Editing a minibinder against a HigA family antidote protein

The target is a bacterial addiction module antidote protein of the HigA family, the antitoxin half of a toxin–antitoxin pair. The sequence used here may be a single domain of it.

Target sequence: MSKSSIITSDETAPDLLSPLTPGELLKEEFLVPMGISQYRLAKETGIPAQRIGQIILGRRRVTADTDLRLCRYFGLTDGYWLRAQMAFDLEAEKRRIEPELDKIVPVQKAIAL

Starting minibinder, 79 residues: MEEKLIEYIKRFFSPDFRPEEILFFAATFYVNPEAAYEFLRSIGVSDEKARKIIEKKKELKGKKGGFEEFMEFLKEILR

This is the structural model for those sequences.
């Protein structure tokens, strides 16, 4: 279905549809609004401060261990951060490889062809 | 609307997730408010509620206690 709802006056409005990485989400939507430092987060969750920093920078992925600790700390349901990571990864990768995905014939249709 | 939200929870999240968690995720997944609005609409949030959520998020940006107040707002808008 065509997505033609909005045309920005800026011809390349940067990342209008770009999702946040899990680290950006952690920083921008949790730590900053709650006034929690990365140091305090590390201390109170037991996650190494360097790991938190790398996750925020988008240089390290969220593991199940980290997800569980963050979820307990913020009162979220287990898997919140892993699902945020999955949502980001799928959207970013789909945008990147959509032309190649379009060449893949589903096995059911390949048989019928 | 609530049926679409439930369906989204079942397919993308597990049944364990609270609806306000899903609303929070949808409201914060994109930086751009127009994209966040569209995402909320796509998962079954009404036009009126989606607009209120986006406006409330902007109102609470940078305020002490804003995170907690936003979560309470999301719980209330589901009622």
């Amino acid at each position: 279905m065509s997505k033609s709802s909005i045309i920005t006056s800026d011809e390349t409005a940067p990342d209008l549809l770009s999702p946040l990485t899990p680290g950006e989400l952690l920083k921008e939507e949790f730590l900053v609004p709650m006034g929690i430092s990365q140091y305090r987060l590390a201390k109170e969750t037991g996650i190494p401060a360097q790991r938190i920093g790398q996750i925020i920078l988008g240089r390290r992925r969220v593991t199940a261990d980290t997800d569980l600790r963050l979820c307990r700390y913020f009162g979220l349901t287990d898997g919140y951060w892993l699902r945020a990571q999955m949502a980001f990864d799928l959207e970013a990768e789909k945008r990147r490889i959509e032309p190649e995905l379009d060449k893949i014939v589903p096995v059911q249709k390949a048989i019928a062809l | 609307m609530e049926e679409k939200l439930i369906e989204y929870i079942k397919r993308f999240f597990s049944p364990d997730f609270r609806p306000e968690e899903i609303l929070f995720f949808a409201a914060t997944f994109y930086v751009n408010p127009e994209a966040a609005y569209e995402f909320l609409r796509s998962i079954g949030v009404s036009d009126e509620k989606a607009r209120k959520i986006i406006e409330k998020k902007k109102e609470l940006k940078g305020k002490k206690g804003g995170f907690e107040e936003f979560m309470e707002f999301l719980k209330e808008i589901l009622r």

The site combines helices and loops. One helical stretch of the target presents E29, F30, P33 and M34, and another runs through Y80, R83, A84, A87, F88 and E91. Loops around L17 to L20 and G75 to G79 offer backbone groups as well as side chains.

In the starting design, the binder's first helix brings F12 and F13 to target R83. Its second helix sets E21, F24, F25 and T28 along the site, and the following loop lays F29 and Y30 against target P19. Binder K57 and F67 reach in from the fourth and fifth helices.

All structures and effects on binding described here are computed, not measured. Each step edits the best design so far, called the parent.

1. E68D leaves predicted affinity about the same. Binder E68, in the fifth helix, only grazes target M34, and the shorter aspartate makes no lasting contact. The charge is preserved and there is little packing to lose, which probably explains the indifference. The starting design remains the parent.

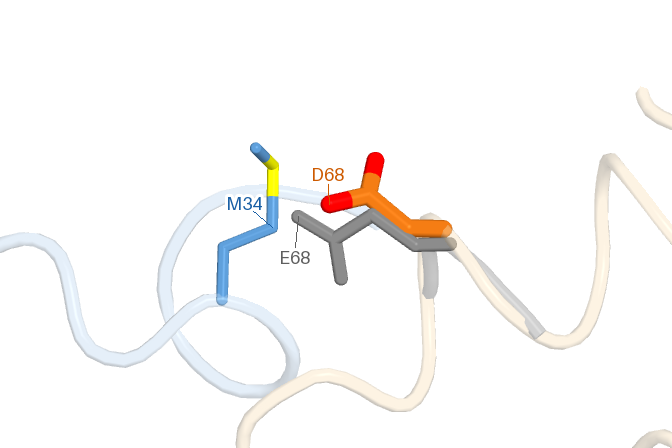
Binder edit E68D beside target M34, with the old side chain in gray, the new one in orange and the target in blue. In every panel, a dashed line is a polar contact in that particular model; some don't hold up in repeat predictions, and the text doesn't count them.

2. With E34W, predicted affinity is higher. The glutamate in the binder's third helix has no stable partner on the target, whereas the tryptophan lies against target K3 and I7. A large indole can apparently reach nonpolar surface near the target's N terminus that the acid leaves unused. W34 is carried forward.

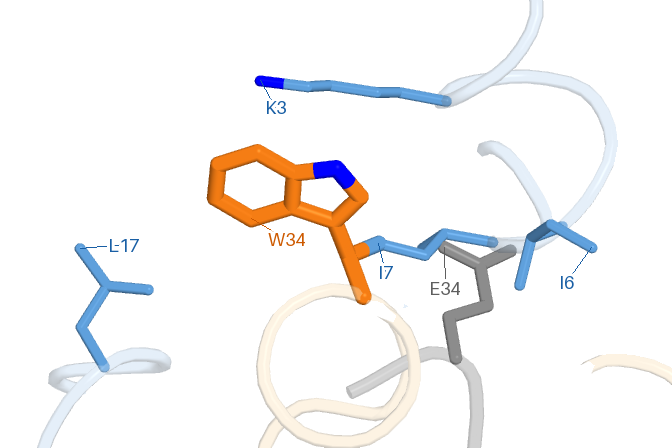
Binder edit E34W with target K3, I6, I7 and L17.

3. F13D+R51F lowers predicted affinity. The ring of binder F13 rests on target R83, and the aspartate hardly reaches that arginine despite its complementary charge. In the fourth helix, binder R51 gives up a hydrogen bond to target S5 and packing against I6, while the new phenylalanine meets K3. Binder F25 also picks up target A87. Either substitution could be responsible for the decline, and neither is kept.

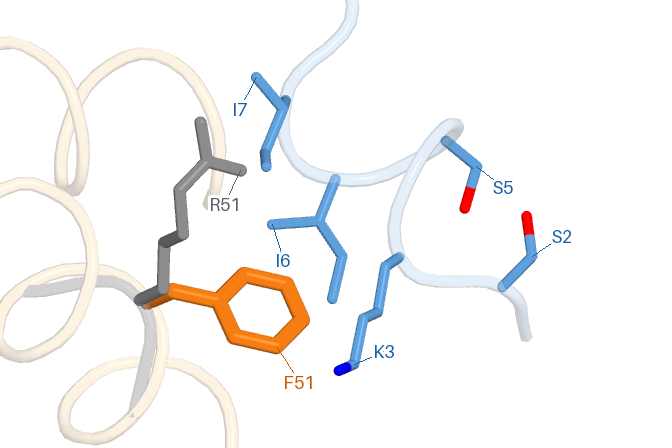
Binder edit R51F with target S2, K3, S5, I6 and I7.

4. P33F gives a lower predicted affinity. Neither residue at this position in the binder's third helix holds a contact with the target, so the interface offers no explanation. The proline may help shape the chain just after the loop bearing binder F29 and Y30. It stays in the parent.

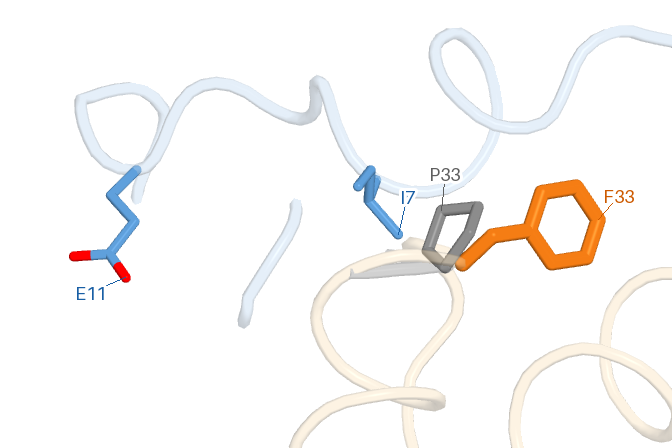
Binder edit P33F with target I7 and E11.

5. After F24Y, predicted affinity is essentially unchanged. Both rings sit against target E29 and F30 from the binder's second helix, and the tyrosine adds a hydrogen bond to the backbone of E29. A hydroxyl must shed water to make such a bond, which may cancel the benefit. The parent keeps F24.

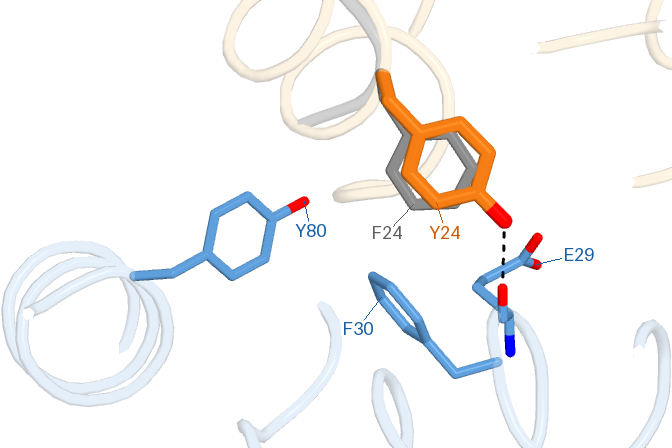
Binder edit F24Y with target E29, F30 and Y80.

6. E21Y makes predicted affinity far lower. Binder E21, in the second helix, fits against target L76 and T77 and hydrogen-bonds to both the backbone and the side chain of T77. A carboxylate is well suited to accepting bonds from a neighboring amide and hydroxyl, an arrangement that a bulky phenol probably cannot copy. The variant cannot be placed reliably on the target and is dropped.

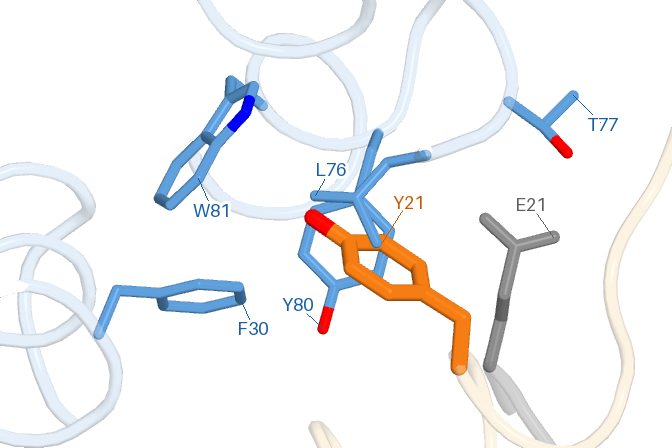
Binder edit E21Y, laid onto the parent's pose, with target F30, L76, T77, Y80 and W81.

7. For Y30G, predicted affinity is much lower. In the parent, this loop tyrosine covers target L17, S18 and P19 and hydrogen-bonds to E91. Glycine has neither the ring nor the hydroxyl, and it may also loosen the loop. No dependable binding arrangement emerges for the variant, and Y30 is retained.

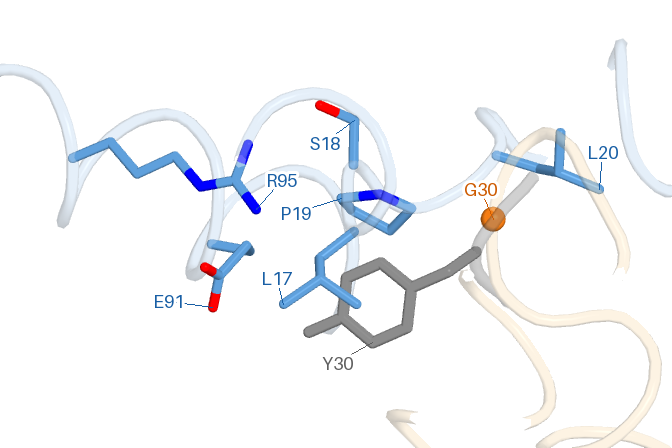
Binder edit Y30G with target L17, S18, P19, L20, E91 and R95.

8. F13W+F67W makes predicted affinity far higher. Binder W13 keeps the packing on target R83, extends it to Y80, and forms a hydrogen bond from its own backbone to R83. Binder W67 holds the same patch as the phenylalanine, target F30, P33 and M34, and adds a hydrogen bond to the backbone of target E29. Binder F25 also gains contact with target L25. Indoles offer a broader face and an NH donor, which plausibly suits these patches, but this step cannot divide the credit. Both edits enter the parent.

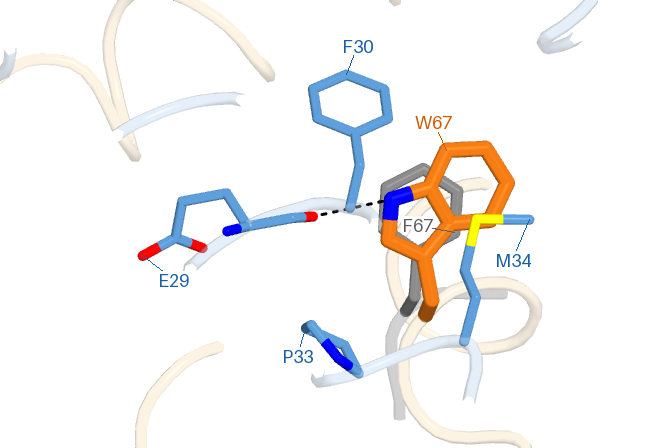
Binder edit F67W with target E29, F30, P33 and M34.

9. F12E raises predicted affinity. In the parent, this first-helix residue holds target R83 only through a backbone hydrogen bond, and the glutamate does the same, so the contacts do not account for the gain. An acid may simply be better than an underused hydrophobic ring in the neighborhood of an arginine. E12 is carried forward.

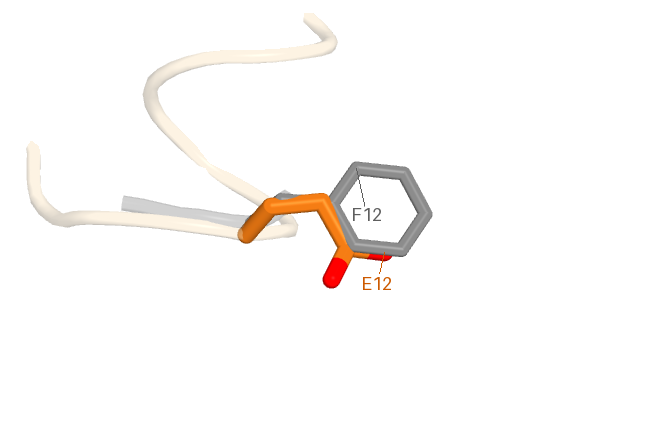
Binder edit F12E, with no target residue close enough to be drawn.

10. With F29G, predicted affinity is far lower. The ring of binder F29 nestles among target P19, A87 and F88, while its backbone pairs with that of L20. Glycine preserves the backbone bond and loses the packing. The binder also shifts, so that its W13 loses the hydrogen bond to target R83 and its Y30 lets go of target E91. The ring therefore seems to position the binder well beyond its own loop, and it stays.

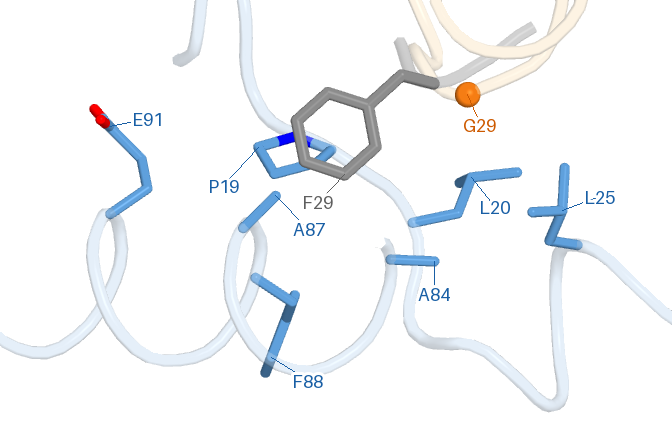
Binder edit F29G with target P19, L20, A87, F88 and their neighbors.

11. W13H lowers predicted affinity sharply. The tryptophan spans target Y80 and R83 and makes a backbone hydrogen bond to the arginine, but histidine sustains none of this. Its smaller, more polar ring is probably a poor cover for that surface. The parent keeps W13.

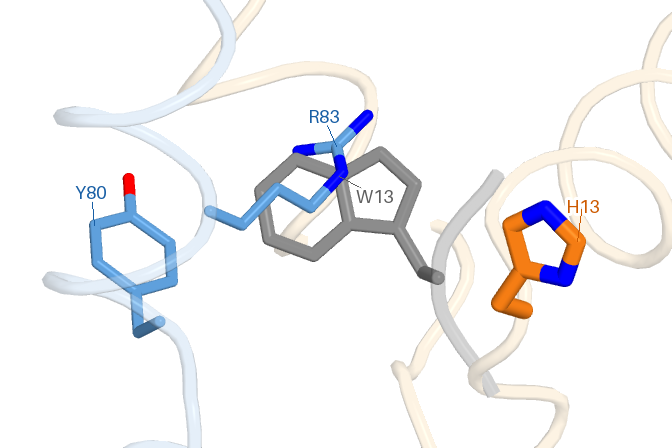
Binder edit W13H with target Y80 and R83.

12. E21W gives a much lower predicted affinity. The glutamate that hydrogen-bonds to target T77 and lies against L76 is gone, and the binder's placement becomes uncertain. As with tyrosine in step 6, the likely trouble is aromatic bulk where the target loop needs a compact hydrogen-bond acceptor. The edit is discarded.

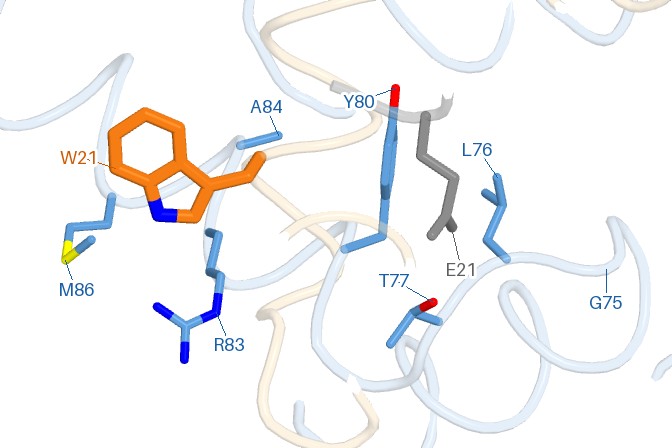
Binder edit W at position 21 (E21W), laid onto the parent's pose, with target G75, L76, T77, Y80 and nearby residues.

13. Under E21D+F29H, predicted affinity is far lower. Binder D21 still touches target L76 but loses T77, hydrogen bonds included, presumably because it is a methylene too short. Binder H29 keeps target P19, A87 and the backbone bond to L20, but no longer meets F88. Both edits erode the interface, and their costs cannot be separated here. Neither is kept.

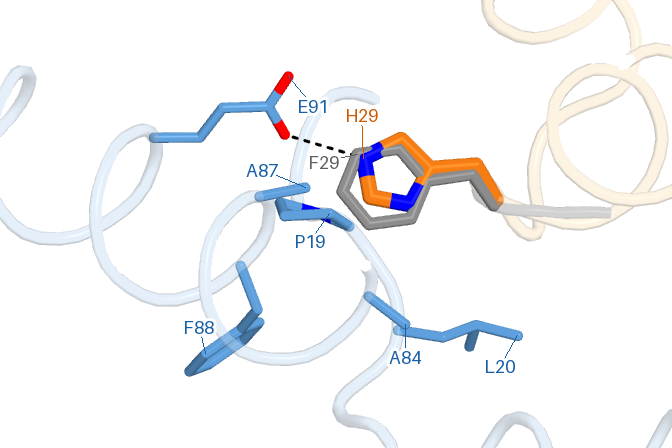
Binder edit F29H with target P19, L20, A84, A87, F88 and E91.

14. W13F leaves predicted affinity much lower. Back at its starting identity, binder residue 13 rests on target R83 but loses Y80 and the backbone hydrogen bond. Binder W34 also slips off target L17, which it touches in the parent. Because W67 is still present, this reversal isolates one edit from step 8 and shows that W13 matters in its own right, probably because the indole is broad enough to bridge target Y80 and R83. The tryptophan is retained.

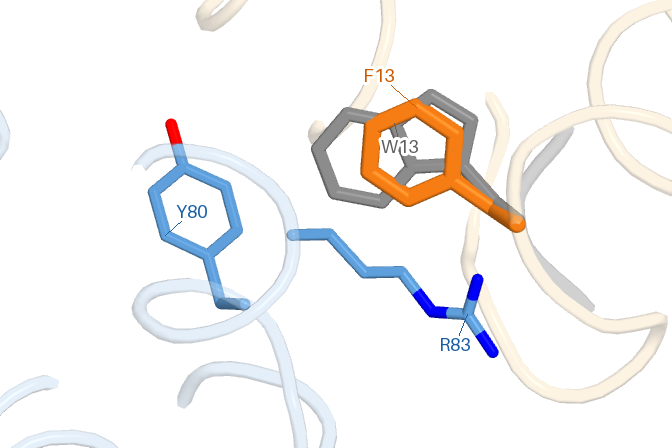
Binder edit W13F with target Y80 and R83.

15. With D16L, predicted affinity falls steeply. Aspartate and leucine alike only brush target T77, so direct contacts do not explain it. Binder D16 lies in the loop between the first and second helices, and aspartates often stabilize turns, so it may help to present F17 and R18 to the target. The parent is unchanged.

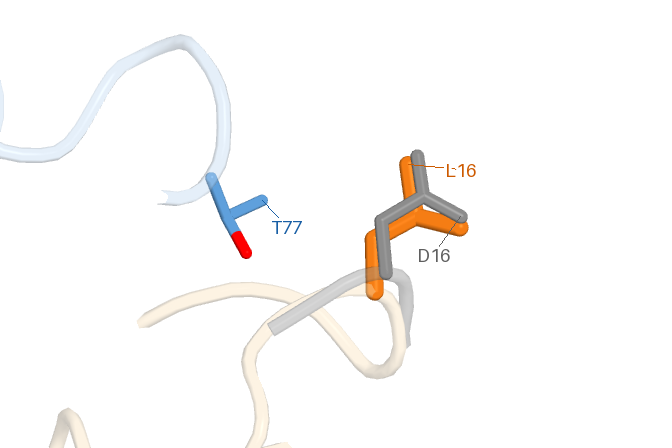
Binder edit D16L beside target T77.

16. F29Y keeps predicted affinity about level. The tyrosine retains the packing on target P19 and A87 and the backbone bond to L20. It trades packing on target F88 for hydrogen bonds to the backbones of A87 and F88 and to E91, while binder W34 loses target L17. The polar gains appear to balance the losses, suggesting that a six-membered aromatic ring serves here with or without a hydroxyl. F29 remains in the parent.

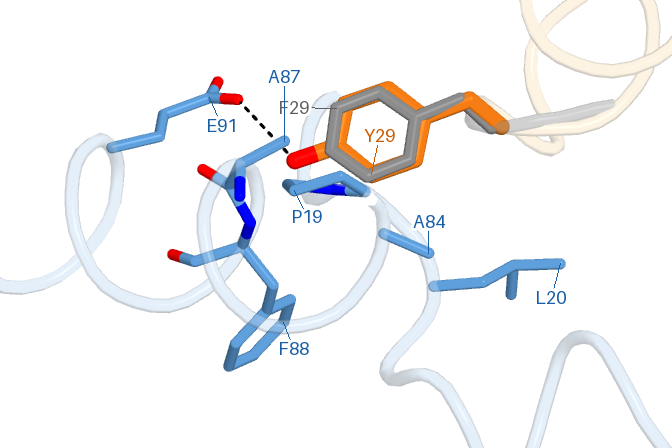
Binder edit F29Y with target P19, L20, A84, A87, F88 and E91.

17. F29M+K57V results in a far lower predicted affinity. Binder M29 holds target P19 and the backbone bond to L20 but misses A87 and F88. Valine at binder position 57 removes the salt bridge to target E29, and binder W67 loses its hydrogen bond to that same residue. A new contact between binder V31 and target L16 does not make up the difference. The missing ring, the missing charge or both could be the cause, and both edits are dropped.

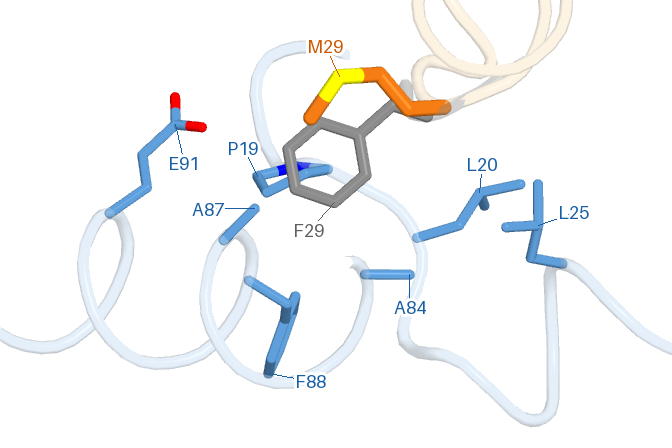
Binder edit F29M with target P19, L20, A87, F88 and their neighbors.

18. For D16F+K58W, predicted affinity is much lower. Binder F16 makes a backbone hydrogen bond to target T77, which the aspartate only skims. In the fourth helix, binder K58 has a marginal contact with target I6, and the tryptophan finds no steady partner. Elsewhere, binder E12 gains a salt bridge to target R83 and binder E21 meets target Y80. Against that, the binder loses the W13 hydrogen bond to target R83, the F25 packing on Y80 and the W34 packing on L17. Step 15 makes removal of D16 a reasonable suspect, although K58W is never tested alone. Neither edit is adopted.

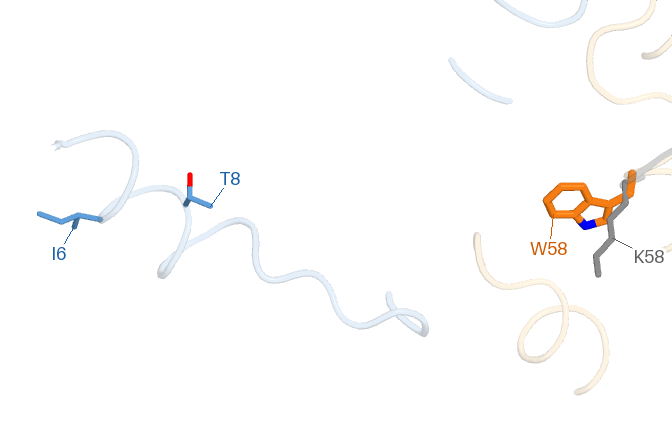
Binder edit K58W with target I6 and T8.

The best design overall is the parent established in step 9, carrying F12E+F13W+E34W+F67W. Its predicted affinity is far higher than that of the starting design, and its interface is modelled with confidence.

Final sequence: MEEKLIEYIKREWSPDFRPEEILFFAATFYVNPWAAYEFLRSIGVSDEKARKIIEKKKELKGKKGGWEEFMEFLKEILR

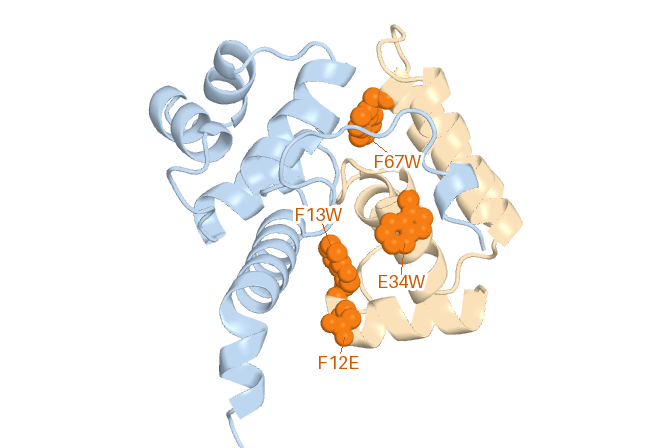
The whole final complex, with the target in pale blue, the binder in pale orange and the side chains that differ from the start as orange spheres.

The predictions favor a binder that spreads aromatic side chains across this site while holding a precise polar grip on the target's T77 loop. That grip comes from glutamate at binder position 21. Position 13 does best with tryptophan, spanning target Y80 and R83. Position 29 needs phenylalanine or tyrosine against target P19 and A87, and tyrosine at position 30 links the target's L17 to P19 stretch with E91.

Around that core, the predictions favor tryptophan at binder position 34, reaching target I7 and L17, and glutamate at 12. Tryptophan at 67 fits the patch of target F30, P33 and M34, and lysine at 57 pairs with target E29, though neither contribution is isolated. Binder D16 and P33 are worth preserving despite having little or no contact, while F24Y and E68D are tolerated without benefit.

The changes to avoid, by the same predictions, are aromatic bulk at binder position 21, smaller rings at 13, glycine at 29 or 30, hydrophobic replacements for D16 and phenylalanine in place of P33. Aspartate at 21 and histidine or methionine at 29 also look unfavorable, but that evidence comes only from paired edits.